The target is a flavodoxin-like domain-containing protein from Sebaldella. Its binding site combines a largely hydrophobic helical surface with loops rich in glycine and aromatic residues, and includes several lysines.

Target sequence: MKILIVYYSFEGSCKYVAEEISKNLNAEILELKPKTDVKTKGILKYVFGGKQAFSNEKPELLPLEKNINSYDFIFLGTPVWAWNYAPALKTFFSEHKIKEKKMALFCCSGGGKGKTLENMKKELCENEVMGEMEFVNVLKQTKYNMEAAVGNWVDNIMETF

The starting design is a helical minibinder of 71 residues: SRAYEEWLEGLFNLVVTVAGDVTAEELAGMSEDDAEAFFRRFARDNGYTDGERRAFVSAAMDAHRYMKRRQ

The two are predicted to dock like this:
């Protein structure tokens, strides 16, 4: 079974989780990389343009370095931004249609996921979502606690095969 | 209004997540002076212009006051 971990990260939480999943499964990683600094623009766009302008943003991504369709199982991860998935994922969903894949979804938050995972599942309705997880305050956790949380989640997902 | 309150909630959530080194509870629990210092440092560390910083800090302080009342 060929596994890919796709994620967007800005302060390192989703990157940390993606790397831990990769260590557990020896899985390949694909980071979504916006061409512009979404971190700085994202907050200012929210302040000056409002929630709708922020939520409707589709930042241009650098070309993807892997063919997502060649993988059997896909992990997809996002930070929680204004109670939703990051704008980089909106571009990803619109430009890279995924269907008939087994998937697991995760988000990284500072406390509270809002509708992030629900909204991701709506975008991925042509797929089988095998699991979902919110990882809270990742960068403030001990290494041991994060290894245990990610390892347990991954083991639970893989046991369903 | 409820729309404005939702806007404040979203901004607060966004700042917490982007900062990555503070929990929602920690930020909401700060005094106004500590929260303002945090937001000014956040803006400085992210290279905001003076106009951007003023607009951001003003909105962020409204969000902090709102979230603090809800604790």
């Amino acid at each position: 079974m060929k596994i890919l971990i796709v994620y967007y990260s800005f302060e390192g939480s989703c990157k940390y989780v993606a790397e831990e999943i990769s260590k557990n499964l020896n899985a390949e990683i694909l980071e979504l990389k916006p061409k512009t600094d979404v971190k700085t623009k994202g907050i200012l766009k929210y302040v000056f343009g409002g929630k709708q302008a922020f939520s409707n943003e589709k930042p241009e991504l650098l070309p993807l370095e892997k063919n997502i369709n060649s993988y059997d199982f896909i992990f997809l991860g996002t930070p929680v931004w204004a109670w939703n998935y990051a704008p980089a994922l909106k571009t990803f969903f619109s430009e890279h249609k995924i269907k008939e894949k087994k998937m697991a979804l995760f988000c990284c938050s500072g406390g509270g996921k809002g509708k992030t995972l629900e909204n991701m599942k709506k975008e991925l309705c042509e797929n089988e979502v095998m699991g979902e997880m919110e990882f809270v305050n990742v960068l403030k956790q001990t290494k041991y606690n994060m290894e245990a949380a990610v390892g347990n989640w991954v083991d639970n997902i893989m046991e369903t095969f | 209004s409820r729309a404005y309150e939702e806007w404040l909630e979203g901004l607060f959530n966004l700042v917490v997540t982007v900062a990555g080194d503070v929990t929602a509870e920690e930020l909401a629990g700060m005094s106004e002076d500590d929260a303002e210092a945090f937001f000014r440092r956040f803006a400085r560390d992210n290279g905001y212009t003076d106009g951007e910083r003023r607009a951001f800090v003003s909105a962020a302080m409204d969000a902090h006051r709102y979230m603090k009342r809800r604790q």

All structures and binding outcomes here come from computational prediction, and none from measurement. Each round mutates the reference, meaning the best binder design so far.

## Round 1: Position 17

Could Thr17Ile weaken the interaction with the target? Yes, it is predicted to weaken it. Thr17, in the binder's first helix, hydrogen-bonds to the backbone of target Val80 and rests against Val80 and Trp81. Isoleucine meets target Glu11 and Ser109 instead. Binder Asn13 and Ala24 also lose their hydrogen bonds to the target, although Glu9 gains contact with target Trp83. A side chain without a polar group probably suits this exposed backbone poorly.

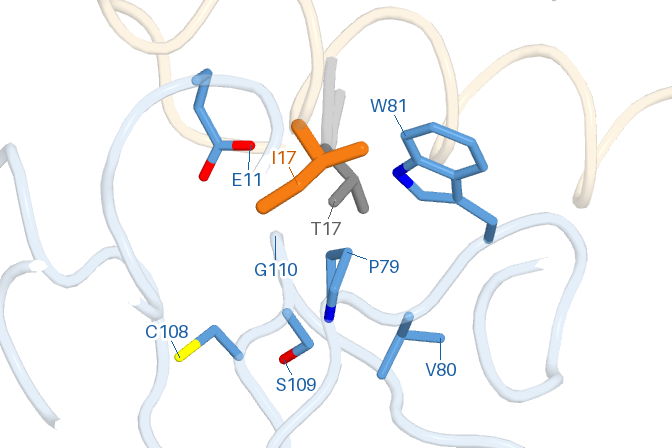
Thr17Ile is shown with the old side chain in gray, the new one in orange and target residues, including Glu11, Val80, Trp81 and Ser109, in blue. In every panel, a dashed line is a polar contact in that particular model; a bond that most other predictions lack is treated as absent in the text.

## Round 2: Position 18

Does the Val18Ser variant outperform the reference at binding? No, it is predicted to underperform. Val18, also in the first helix, nestles among target Phe10, Lys39, Ile43 and Trp81. With serine, the binder cannot be placed reliably. A small polar group is probably a poor match for these mostly nonpolar neighbors.

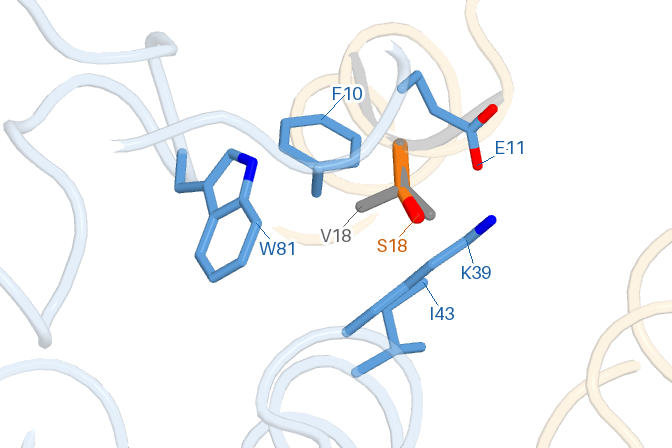
Val18Ser is overlaid on the reference pose beside target Phe10, Lys39, Ile43 and Trp81.

## Round 3: Position 55

Suppose Ala55Met were introduced into the binder. What would happen to its binding? It is expected to weaken greatly. Ala55, in the fourth helix, lies against target Phe48. Methionine may be too long for this space, though the variant yields no dependable bound structure to confirm it.

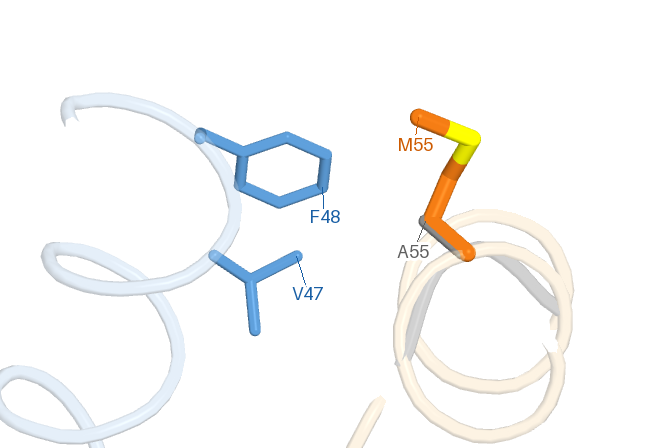
Ala55Met is overlaid on the reference pose near target Val47 and Phe48.

## Round 4: Position 26

Could Glu26Trp weaken the interaction? Yes, weaker binding is predicted. Glu26, in the binder's second helix, forms a salt bridge with target Lys140. The variant's placement is uncertain, but neutral tryptophan cannot supply that charge pairing, which plausibly explains the loss.

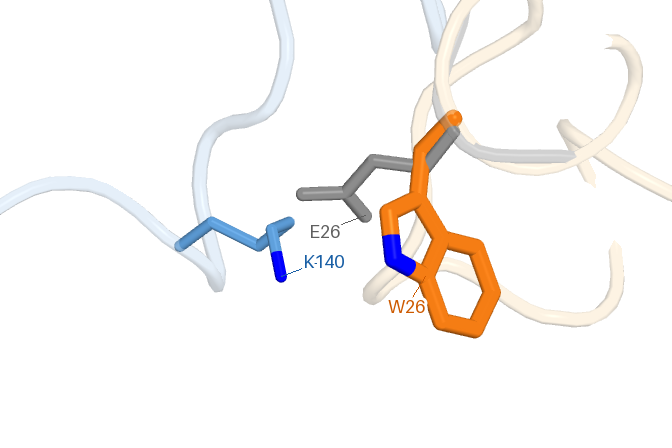
Glu26Trp is overlaid on the reference pose next to target Lys140.

## Round 5: Position 17

Does the Thr17Asp variant bind better than the reference? No, its predicted binding is worse. No reliable arrangement emerges to show what replaces threonine's hydrogen bond to target Val80. Charged aspartate cannot donate a hydrogen bond and is costly to bury, so polarity alone seems insufficient here.

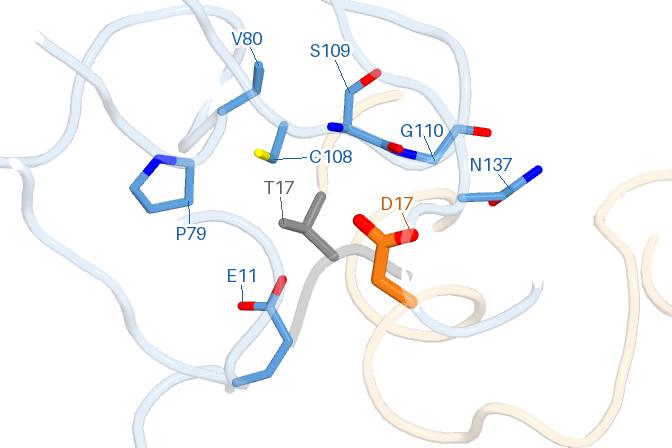
Thr17Asp appears with target residues including Val80, Ser109 and Gly110.

## Round 6: Position 26

Suppose the binder carried Glu26Val. How would it fare? Predicted binding falls sharply. Valine cannot form the salt bridge to target Lys140, and the binder finds no convincing position. Its branching near the backbone also suits helices poorly, which may add to the cost.

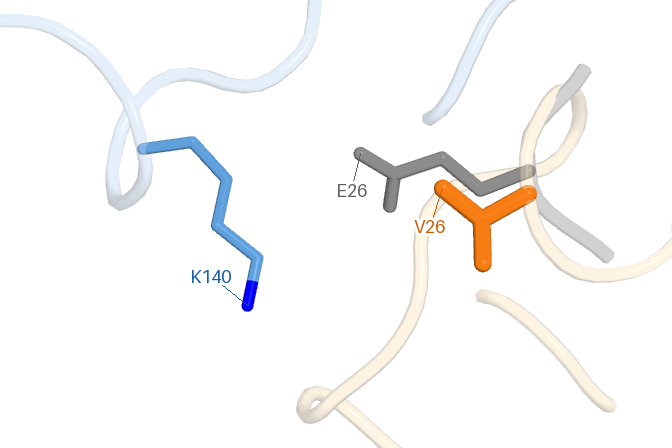
Glu26Val is drawn with target Lys140.

## Round 7: Position 6

Could Glu6Lys loosen the binder's hold? Yes, the prediction is that it does. Glu6, in the first helix, only grazes target Tyr46, yet reversing its charge leaves the binding geometry uncertain. That marginal contact does not explain the result.

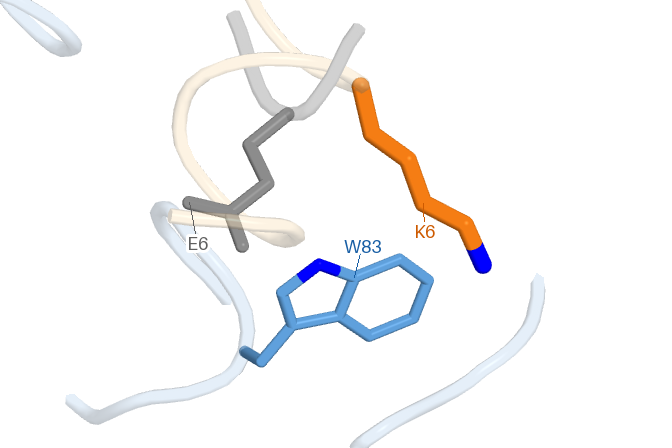
Glu6Lys is shown with target Trp83.

## Round 8: Positions 7 and 17

Does Trp7Tyr + Thr17Asn outperform the reference? Yes, it is predicted to bind better. In the first helix, Tyr7 keeps tryptophan's packing against target Tyr46 and Val47, along with the hydrogen bond from its own backbone to Tyr46. It adds contact with target Gly50, and its side chain bonds to the backbone of Val47 instead of Tyr46. Nearby, binder Leu11 gains a backbone hydrogen bond to target Tyr46 and loses contact with Val47.

Asn17 preserves the hydrogen bond to target Val80, adds another to the Gly110 backbone, and trades packing against Trp81 for Ser109. Its neutral amide seems well suited to bridging these loops, but neither mutation can be credited alone. Both are carried forward in the new reference.

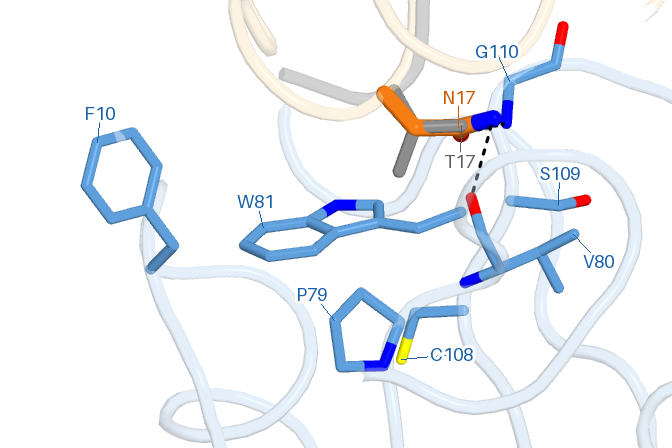
Thr17Asn appears among target Val80, Trp81, Ser109 and Gly110.

## Round 9: Position 26

Suppose Glu26Tyr were introduced. What would happen to binding? A large decline is predicted. The salt bridge to target Lys140 disappears, and tyrosine makes no lasting contact in return. Binder Val16 and Ala24 also lose their contacts with target Gly110, suggesting that the charge pair helps seat this part of the binder.

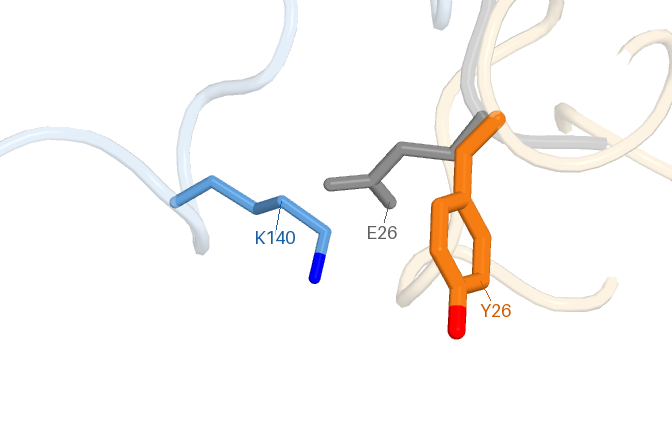
Glu26Tyr is shown with target Lys140.

## Round 10: Positions 17 and 18

Could Asn17Phe + Val18Glu weaken the interaction? Yes, it is expected to weaken it severely. Phenylalanine cannot reproduce asparagine's hydrogen bonds to target Val80 and Gly110, while glutamate brings a charge where valine meets target Phe10, Ile43 and Trp81. No trustworthy complex emerges, and either mutation or both could be responsible.

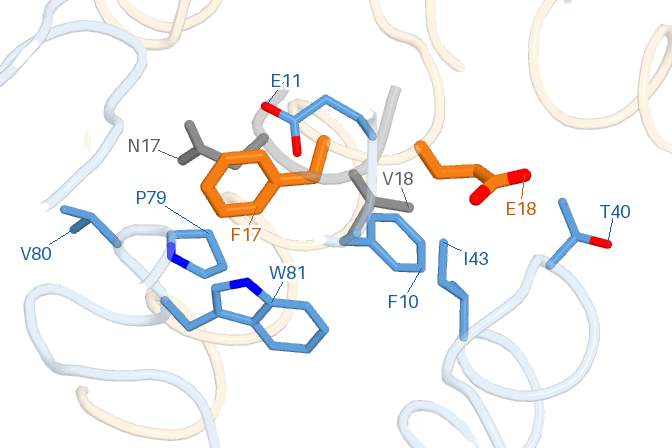
Asn17Phe + Val18Glu is drawn with target Phe10, Ile43, Val80 and Trp81.

## Round 11: Positions 7 and 42

Does Tyr7Arg + Phe42Ser improve on the reference? No, its computed binding is far worse. Tyr7 lies against target Tyr46, Val47 and Gly50, and Phe42, in the third helix, covers target Ile43. Removing both rings probably strips away useful hydrophobic packing. The variant cannot be positioned with confidence, and the separate effects remain unknown.

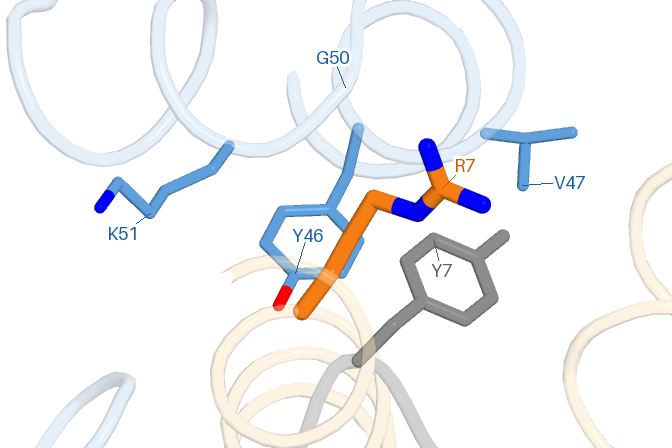
Tyr7Arg appears with target Tyr46, Val47, Gly50 and Lys51.

## Round 12: Positions 18 and 26

Suppose the binder carried Val18Leu + Glu26Val. What would follow? Much weaker binding is predicted. The bound arrangement is uncertain, so it is unclear whether leucine fits valine's place beside target Phe10, Ile43 and Trp81. Glu26Val removes the salt bridge to target Lys140 and is very damaging alone in round 6, so this result says little about leucine.

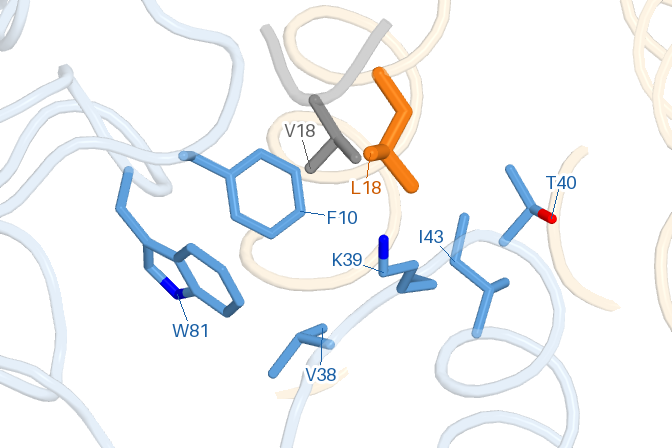
Val18Leu is shown with target Phe10, Lys39, Ile43 and Trp81.

## Round 13: Position 46

Could Asn46Phe weaken the interaction? That is unlikely; it is predicted to strengthen it. Asn46 sits in a binder loop against target Lys39. Phenylalanine keeps that contact and also reaches target Ile43, probably covering the hydrophobic surface better than a small amide can. Elsewhere, binder Phe56 gains contact with target Val47, while Val18 loses contact with target Ile43. Asn46Phe joins the reference.

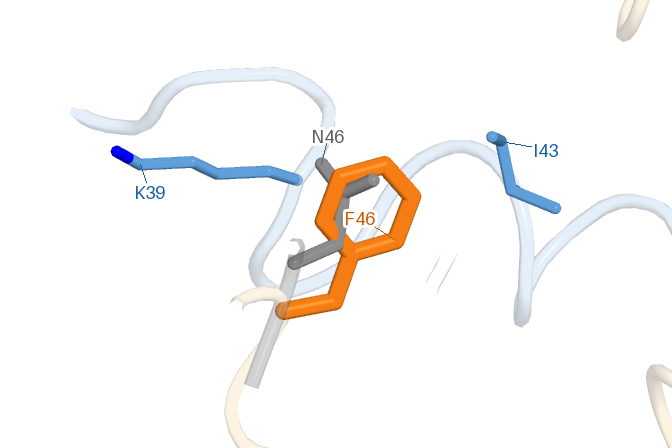
Asn46Phe is drawn beside target Lys39 and Ile43.

## Round 14: Position 24

Does the Ala24Arg variant outperform the reference? No, they are predicted to perform about alike. Ala24, in the second helix, shares a backbone-to-backbone hydrogen bond with target Gly110, which arginine exchanges for packing against Gly110 and Gly111. Binder Asn13 loses its contacts with target Ala82 and Trp83, while binder Glu9, Leu11 and Val18 pick up target Trp83, Val47 and Ile43, respectively. The gains and losses may cancel, and the reference keeps alanine.

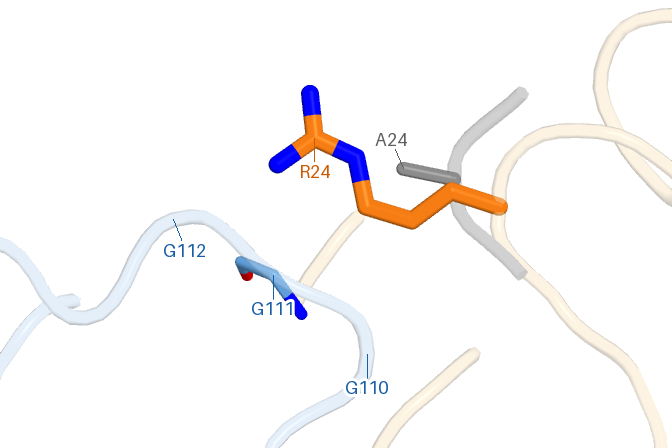
Ala24Arg appears beside target Gly110, Gly111 and Gly112.

## Round 15: Positions 7 and 24

Suppose Tyr7Phe + Ala24Lys were introduced. How would binding respond? It is expected to weaken greatly. Phe7 retains the ring packing but lacks the hydroxyl that bonds to the backbone of target Val47. Lys24 loses the hydrogen bond to target Gly110 and only brushes that loop. Binder Asn13 loses its hydrogen bonds and Val16 its contact with target Gly110, despite the same gains at binder positions 9, 11 and 18 as in round 14. Since arginine is tolerated at position 24, the missing hydroxyl is a plausible cause, but it is not tested alone.

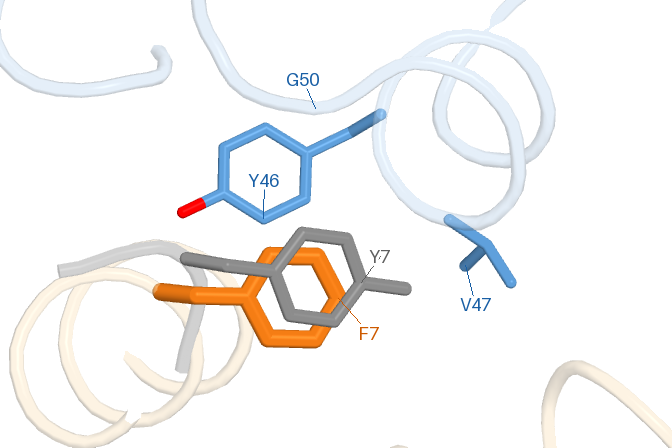
Tyr7Phe is shown with target Tyr46, Val47 and Gly50.

## Round 16: Position 26

Could Glu26Ala weaken the interaction? Yes, modelled binding declines. Alanine gives up the salt bridge to target Lys140 and makes no persistent contact. Small, branched and aromatic replacements all fare worse here, pointing to the lost charge as their shared problem.

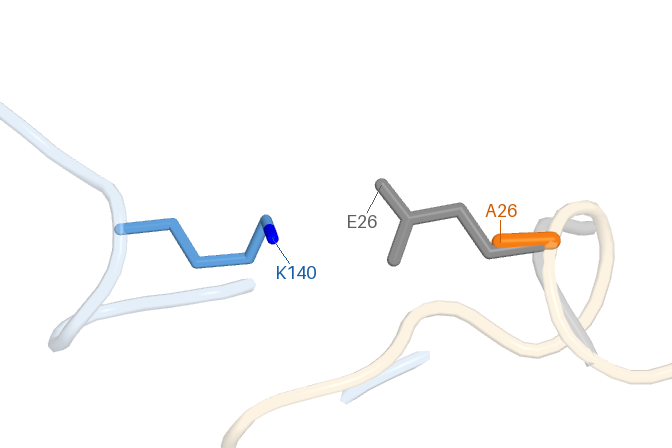
Glu26Ala appears with target Lys140.

## Round 17: Position 13

Does the Asn13Leu variant outperform the reference? Yes, stronger binding is predicted. Asn13, in the first helix, touches target Trp83 and hydrogen-bonds to the backbone of Ala82 and Trp83. Leucine gives up those bonds and packs against target Trp83 and Gly111. Binder Glu9 now meets target Trp83, and Asn17 gains a hydrogen bond to the backbone of target Gly111 while losing its packing against Val80. A nonpolar side chain of this particular shape may be worth more than the bonds it replaces. Asn13Leu is carried forward.

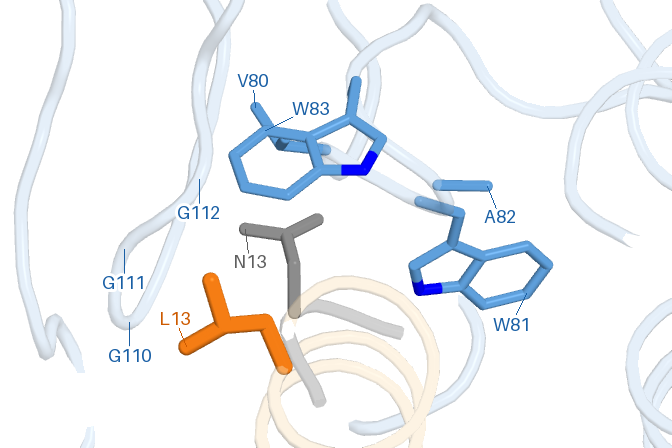
Asn13Leu is drawn among target Ala82, Trp83, Gly110 and Gly111.

## Round 18: Position 13

Suppose Leu13Ile were introduced. What would happen to binding? The prediction is a steep drop. Isoleucine touches the same target residues, Trp83 and Gly111, and binder Val18 even regains target Ile43, so the contacts do not explain the result. Branching closer to the backbone may suit the helix or the local fit less well.

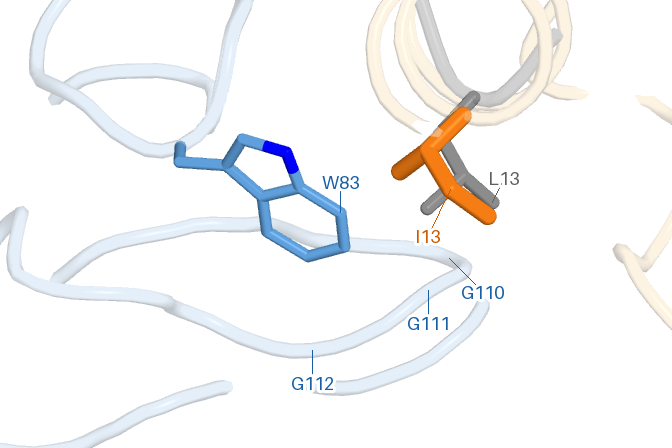
Leu13Ile appears with target Trp83, Gly110, Gly111 and Gly112.

## Round 19: Position 20

Could Gly20Lys weaken the interaction? Yes, a large loss is predicted. Gly20, in the loop after the binder's first helix, lightly touches target Glu11 and Leu139. Lysine lies against Glu11 without forming a salt bridge, and binder Leu13 loses contact with target Gly111. The loop may need glycine's small size or backbone freedom.

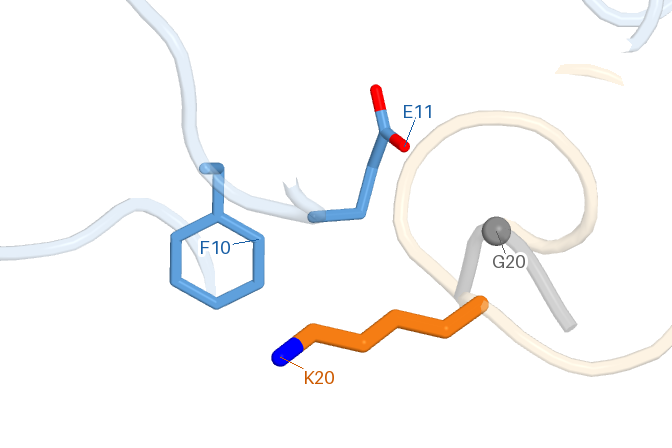
Gly20Lys is shown near target Phe10 and Glu11.

## The resulting design

The best design is the reference from round 17, carrying Trp7Tyr + Asn13Leu + Thr17Asn + Asn46Phe. It is predicted to bind far better than the starting design, with a confidently modelled interface.

Final sequence: SRAYEEYLEGLFLLVVNVAGDVTAEELAGMSEDDAEAFFRRFARDFGYTDGERRAFVSAAMDAHRYMKRRQ

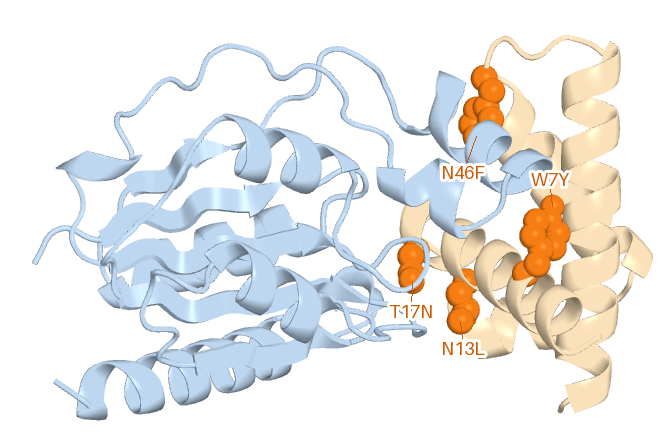
The whole final complex shows the target in pale blue and the binder in pale orange, with side chains that differ from the start as orange spheres.

## What this target wants

The predictions favor a first helix that combines hydrophobic packing with hydrogen bonds to the target's backbone. Binder Tyr7 and Asn17, successful as a pair, supply such bonds: the tyrosine to target Val47, and the neutral amide to target Val80, Gly110 and Gly111. Leucine is preferred at binder position 13, against target Trp83, while binder Leu11, Leu14 and Val18 meet other aromatic residues of the site.

They also favor nonpolar cover for target Ile43, from binder Phe42, Phe46 and Phe56, a small residue at binder position 55 facing target Phe48, and glutamate at binder position 26 to pair with target Lys140.

In the binder, the predictions argue against removing that negative charge, placing isoleucine at 13, isoleucine or aspartate at 17, serine at 18 or methionine at 55, and introducing lysine at 6 or 20.